Side-chain edits in a nanobody designed against a PTS sugar transporter subunit IIB

The target, PTS sugar transporter subunit IIB from unclassified Anaerolineae, is represented by this sequence: MEIKTACGAGQGSSLVLRMWTEDVVKEMGIEARVESMDVSAARSAKCDLVLTSKALVEVVSSPNHETRWVTNYIDKVSIREQLEAFCDGHGISYKKKGE

The starting nanobody is: QVQLVESGGGLVQAGGSLRLSCAASGFTGSILAARWYRQAPGKEREWVAAIIYIDDRTYYADSVKGRFTISRDNAKNTVYLQMNSLKPEDTAVYYCNVVEILSPYDSYDYWGQGTQVTVSA

Computed backbone of the complex, before any changes:
Amino acid sequence: MEIKTACGAGQGSSLVLRMWTEDVVKEMGIEARVESMDVSAARSAKCDLVLTSKALVEVVSSPNHETRWVTNYIDKVSIREQLEAFCDGHGISYKKKGE
Amino acid sequence: QVQLVESGGGLVQAGGSLRLSCAASGFTGSILAARWYRQAPGKEREWVAAIIYIDDRTYYADSVKGRFTISRDNAKNTVYLQMNSLKPEDTAVYYCNVVEILSPYDSYDYWGQGTQVTVSA
């Protein structure tokens, strides 16, 4: 699946979100391609999922993709919760935390 | 050619301390972050700590919070992991990971060869 990260909370924030999302994807054992992108392009992105911040969810939401947001601080717990919910909604199997 | 060289591992008794070092060289781009991972025998590799180079924010796995500290020395291009109050469950090979920025929207990570930490009861 294709995941885009788009977060304009500060310099390099989309790359930091990408970094953590790649780590969580590996821990979950799911096949996913994770790429960062500019917020201005995220609304029109054709992919499976856009991960963003709460402040940007309405800016990037569109029918072109599913949109989920993580809390104001970017950490692995928030990202994992959103990826688990996405996978559950699409019947995608993943490794439980700690496995 | 990018090189990451870990050092500082060894055998220590429970309650002891070790400081791991990761000397980085050969980067042509900017560094986004450095991380420590560990892998115990028969287990999957797990994340331990991270430092974000943009603002020096640090992050820790719950199992090491309050005992381990990640830091860096900008002048030496070196990342450290100070490990205090060591427990037998901290026994693992510890790997340094460094994330290089390739473009505003792309990055690449590099791994060291690992250093063994053994904590005896």

Both chains are numbered sequentially, without an antibody numbering scheme. The site centres on a helical stretch of the target carrying L15, V16, R18, M19, W20 and D23, and extends to S36, M37 and D38. The nanobody meets it with all three CDR loops and several framework residues. All structures and binding effects described here are computed, and none has been measured. Each trial edits the best design so far, called the parent sequence.

The first trial is Y105W, in CDR3. The tyrosine lies against target M37 and D38, and its backbone hydrogen-bonds to target R18 and S36. Incorporating Y105W is predicted to reduce affinity. The variant has no reliable placement on the target, perhaps because the larger indole fits this edge of the site poorly. The tyrosine stays.

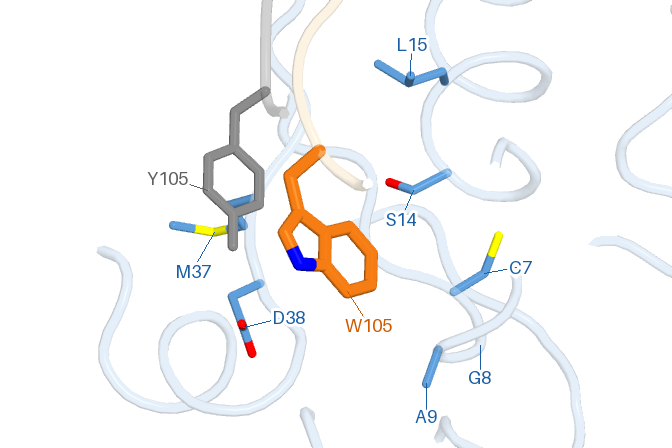
Y105W near target L15, M37 and D38, with the old side chain gray, the new one orange and target residues blue. Only one of the repeated predictions is pictured each time, with dashes for its possible hydrogen bonds; the description keeps to bonds found in a majority of the models.

The second trial pairs R57G in CDR2 with D109N in CDR3, neither original residue making lasting contact with the target. The pair likely makes the nanobody a tighter binder than the parent sequence. The new residues also stay clear of the target, so their contacts do not explain the gain, and neither can be credited alone. Both edits are carried forward.

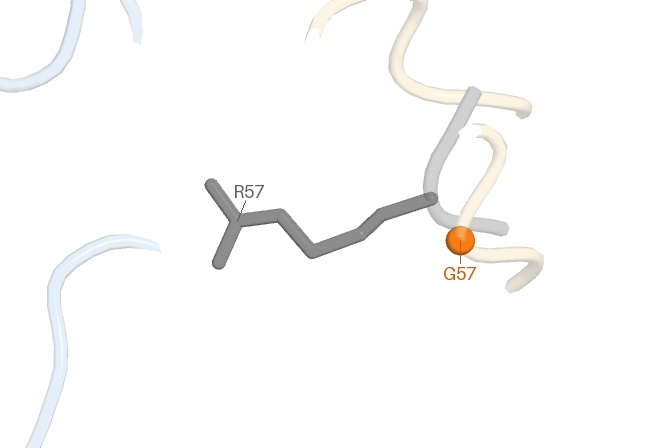
The R57G edit, with no target residue near enough to draw.

The third trial combines L32V in CDR1 with V99R in CDR3. The leucine rests on target L15 and V16, and the valine on target M19. Much weaker binding is computed for this combination, and the model cannot settle on a bound arrangement. Shortening one hydrophobic side chain and charging another could each spoil the packing against this nonpolar face. Both edits are discarded.

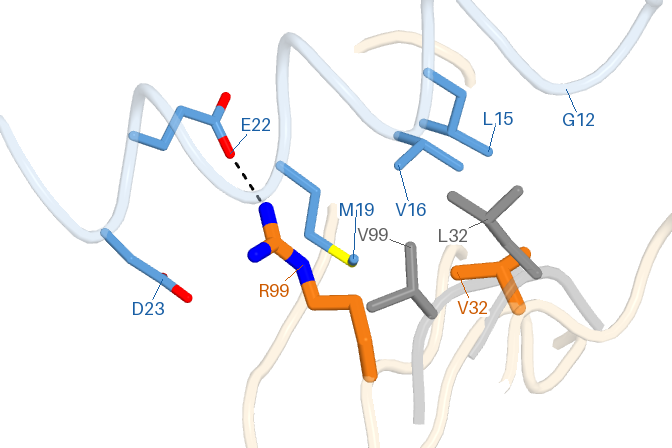
L32V and V99R beside target L15, V16 and M19.

The fourth trial makes R35H, Y59H and Y105K. In the current parent sequence, R35 of CDR1 lies along target M19 and W20 and forms a salt bridge with target D23, while Y59 of CDR2 touches target I74. Y105 covers target S36, M37 and D38, hydrogen-bonding to D38 and, through its backbone, to R18. Incorporating these edits is expected to reduce affinity sharply. No dependable complex emerges, and with three contacting side chains replaced at once, the loss cannot be assigned to one. The parent sequence stands.

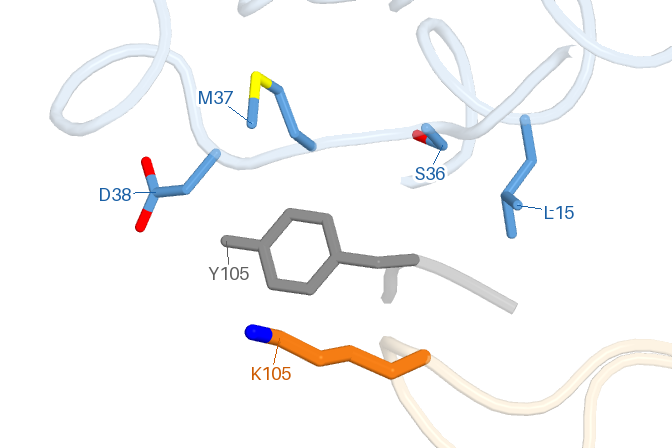
Y105K near target S36, M37 and D38, with the variant overlaid on the earlier pose.

The fifth trial, R35Y, changes only the arginine that spans target M19, W20 and D23. It likely makes the nanobody a far looser binder, and leaves its position on the target uncertain. Arginine offers a flexible hydrocarbon stem for M19 and W20 and a positive tip for D23, a combination that a rigid, neutral ring presumably cannot reproduce. R35 is retained.

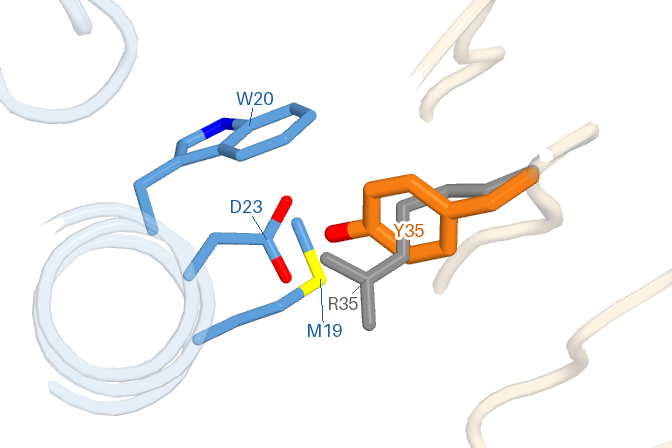
R35Y beside target M19, W20 and D23, with the variant overlaid on the earlier pose.

The sixth trial joins two CDR2 edits, A50V and Y59F. The alanine sits against target W20 and the tyrosine against target I74. The computed result is much weaker binding, with no trustworthy docking arrangement. A branched valine may crowd W20, although the loss of the tyrosine hydroxyl could also matter. Neither edit is kept.

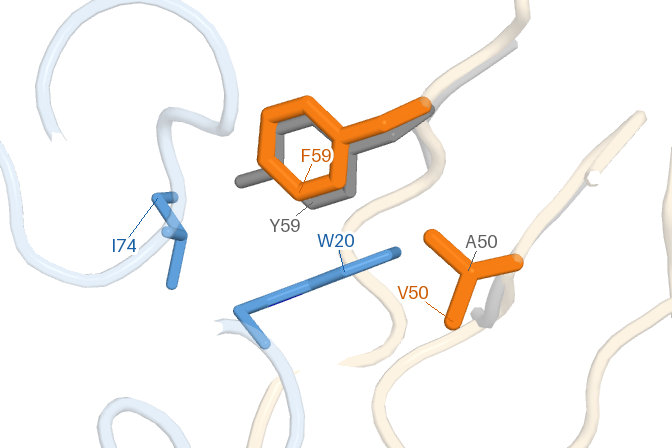
A50V and Y59F with target W20 and I74.

The seventh trial is R35M, again replacing the side chain that touches target M19 and W20 and pairs with D23. Incorporating R35M is predicted to reduce affinity greatly, and the binding mode becomes unresolved. Methionine keeps a long, flexible chain but lacks the guanidinium group. Together with R35Y, this suggests that nonpolar contact alone is insufficient here and that the charged, hydrogen-bonding tip matters. The arginine stays.

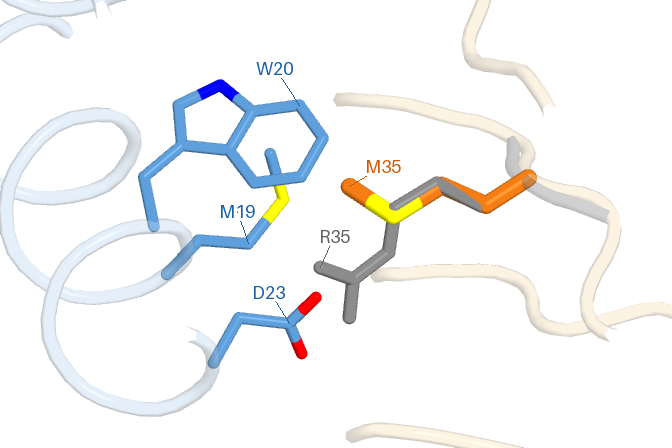
R35M beside target M19, W20 and D23, with the variant overlaid on the earlier pose.

The eighth trial alters CDR3 with V99I, D106N and S107D. V99 contacts target M19, D106 forms a salt bridge with target R18, and S107 only grazes target L15 and R18. The three edits likely make the nanobody a much looser binder, and the model finds no convincing placement for it. Extra bulk against M19 or a new charge near L15 might be responsible, but no edit is isolated. All three are dropped.

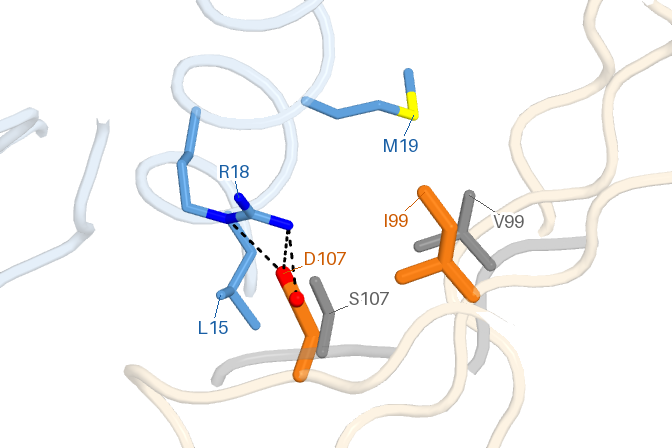
V99I and S107D near target L15, R18 and M19.

The ninth trial combines T58A in CDR2 with S103G and D106T in CDR3. T58 has no persistent target contact, S103 brushes target L15, and D106 holds the salt bridge to target R18. Tighter binding is computed for this set. A58 remains out of contact, and G103 and T106 touch L15 only lightly, so the salt bridge is gone. Elsewhere, nanobody L32 gains contact with target G12, and I52 and I54 with target V16. The nanobody may be seating more closely on the hydrophobic face, which would outweigh the loss of an ion pair. The three edits enter the parent sequence together.

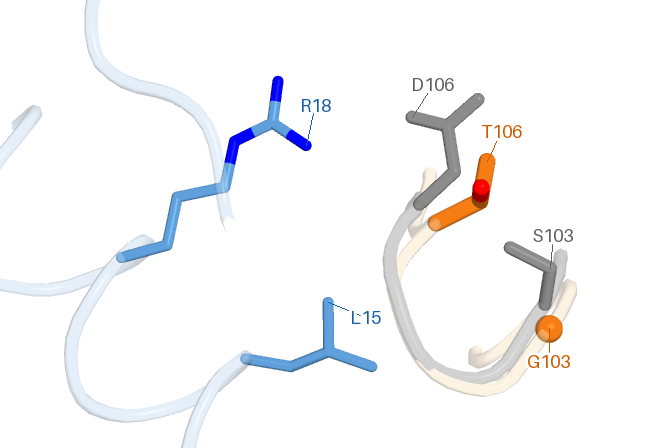
S103G and D106T near target L15 and R18.

The tenth trial is T106I, at the threonine that just reaches target L15. Incorporating T106I is expected to reduce affinity. Isoleucine makes no more of the L15 contact, while nanobody I54 loses target V16 and framework R45 comes close to the similarly charged target K26. The larger hydrophobic side chain appears to gain no packing and may disturb the fit elsewhere. T106 remains.

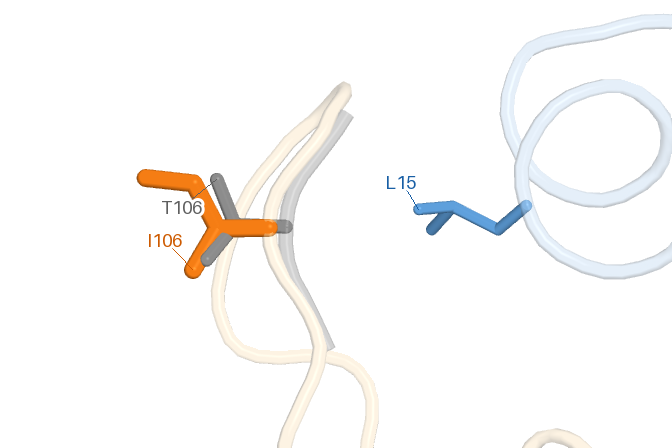
T106I beside target L15.

The eleventh trial pairs R35L with D55N. R35 contacts target M19, W20 and D23, and D55 in CDR2 lightly touches target I74. The pair likely makes the nanobody a far looser binder, without a well-defined complex. Leucine cannot pair with D23, and the earlier single edits make position 35 the more probable cause, though D55N is not tested alone. Both edits are set aside.

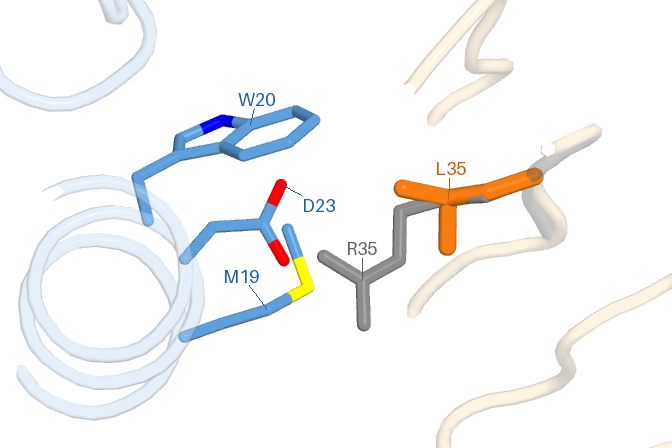
R35L beside target M19, W20 and D23, with the variant overlaid on the earlier pose.

The twelfth trial, A50F, places a ring where alanine meets target W20. Weaker binding is computed for A50F. The phenylalanine reaches target V16, M19, W20 and I74, but the nanobody shifts. Its W47 gains target I74, I54 gains L15 and Y59 gains V16, while its L32 loses G12 and V16 and its A33 loses M19. The ring seems to wedge CDR1 away from the helix, so wider contact at one position comes at the expense of the overall fit. A50 is kept.

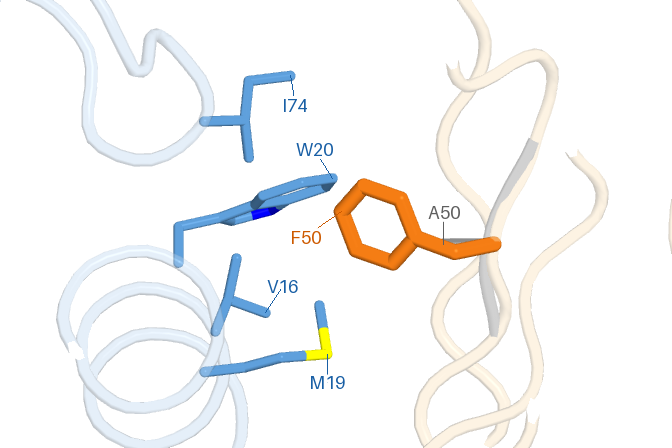
A50F among target V16, M19, W20 and I74, with the old binder overlaid on the new pose.

The thirteenth trial makes A33L and R35Q in CDR1. Both original residues touch target M19, and R35 also engages W20 and D23. Incorporating the pair is predicted to reduce affinity severely, and no credible bound structure results. Glutamine is polar but shorter than arginine and uncharged, and leucine may overfill the space beside M19; either could account for the loss. The parent sequence is unchanged.

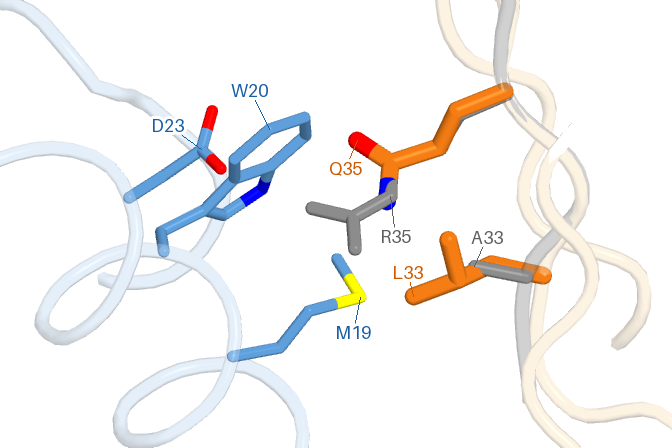
R35Q and A33L near target M19, W20 and D23, with the variant overlaid on the earlier pose.

The fourteenth trial combines A50S with Y105R. A50 rests on target W20, while Y105 lies over target S36, M37 and D38 and hydrogen-bonds to D38. These edits likely make the nanobody a much looser binder, and its orientation is left in doubt. Serine brings a hydroxyl to a nonpolar contact, and arginine gives up the tyrosine ring. A positive charge near D38 does not rescue this variant or the earlier one containing Y105K, although both carry other edits. Neither change is adopted.

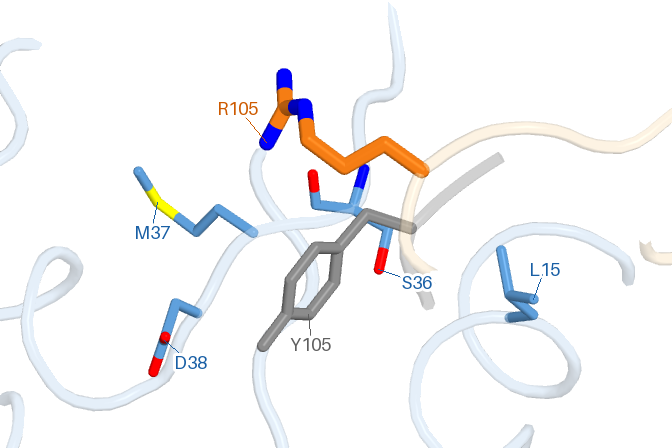
Y105R near target S36, M37 and D38, with the variant overlaid on the earlier pose.

The fifteenth trial is D55V, at the CDR2 aspartate that skims target I74. Tighter binding is computed for D55V. Valine also touches I74 only lightly, and the one new feature is the approach of nanobody R45 to target K26, an unfavorable pairing of like charges. The contacts therefore give no clear explanation, though a nonpolar side chain plausibly suits the neighborhood of an isoleucine better than a carboxylate does. D55V is carried forward.

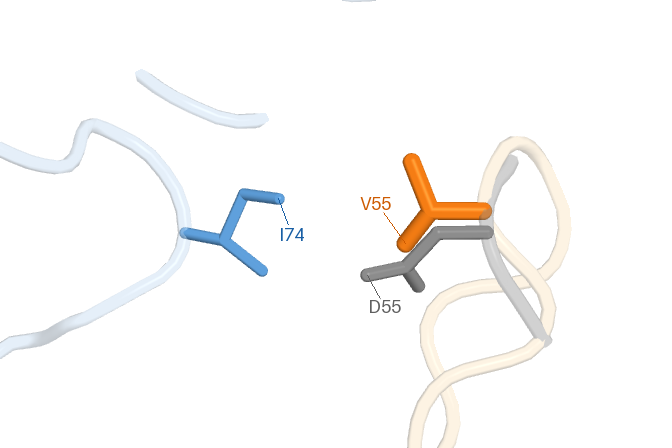
D55V beside target I74.

The sixteenth trial pairs G29N and S30P, two CDR1 positions with no sustained target contact. Incorporating them is expected to leave affinity about the same. The new residues stay off the target, and although nanobody L32 loses target G12 and I101 loses target L15, those contacts seem to matter little here. The edits are not retained.

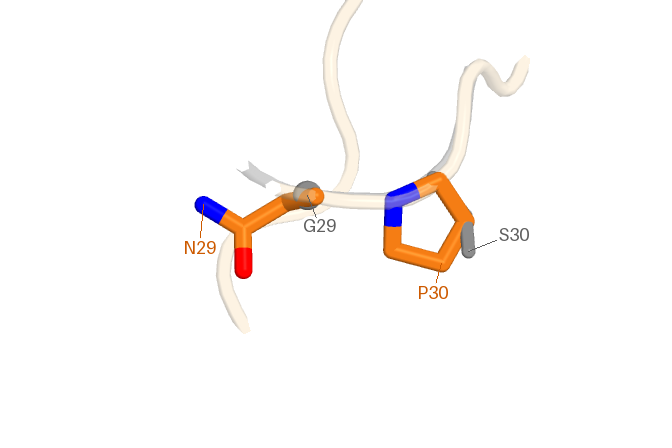
G29N and S30P, with no target residue near enough to draw.

The seventeenth trial tests G29N alone, replacing a glycine that lies outside the interface. It likely makes the nanobody neither appreciably tighter nor looser. The asparagine finds no steady partner on the target, which probably explains its lack of effect, and the parent sequence stands.

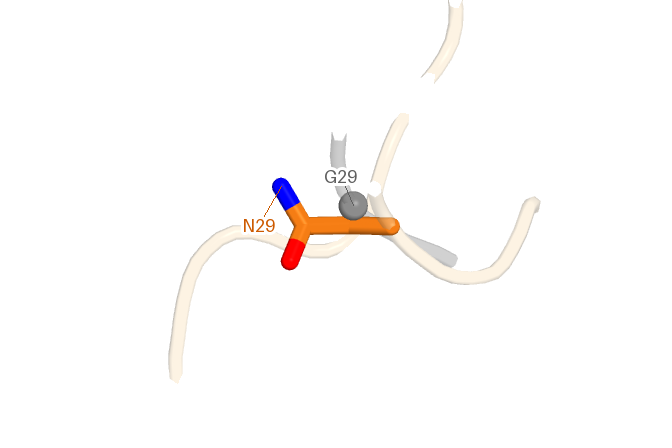
G29N, with no target residue near enough to draw.

The best design overall carries D55V, R57G, T58A, S103G, D106T and D109N: QVQLVESGGGLVQAGGSLRLSCAASGFTGSILAARWYRQAPGKEREWVAAIIYIVDGAYYADSVKGRFTISRDNAKNTVYLQMNSLKPEDTAVYYCNVVEILGPYTSYNYWGQGTQVTVSA

It is predicted to bind far better than the starting nanobody, with moderate confidence in the modelled interface.

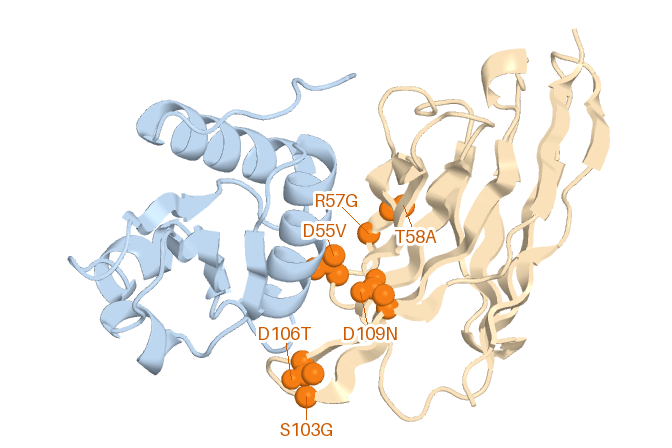
The final complex, with the target pale blue, the binder pale orange and side chains that differ from the start shown as orange spheres.

The predictions favor a binder that covers the target's L15, V16, M19 and W20 with closely fitted nonpolar side chains. Nanobody L32, I52, I54, V99 and I101 supply aliphatic packing, framework W47 adds a ring against W20, and small alanines occupy positions 33 and 50. Arginine is favored at 35, where every variant with a replacement is predicted to bind far more weakly, although the final model shows only its contacts with M19 and W20 and not the D23 salt bridge. Tyrosine is favored at 105, over target S36 to D38. In the final model, nanobody Y37 hydrogen-bonds to target D23, Y59 touches I74, and E44 and D62 pair with K95 and K97, though none of these is tested alone.

The predictions argue against removing the arginine at 35, adding bulk at 50 or 105, or putting isoleucine at 106, and they do not require a salt bridge to target R18. The favorable edits all lie at the margin of the interface or beyond it, and most replace a charged or polar residue with a small or neutral one while leaving the central side chains in place.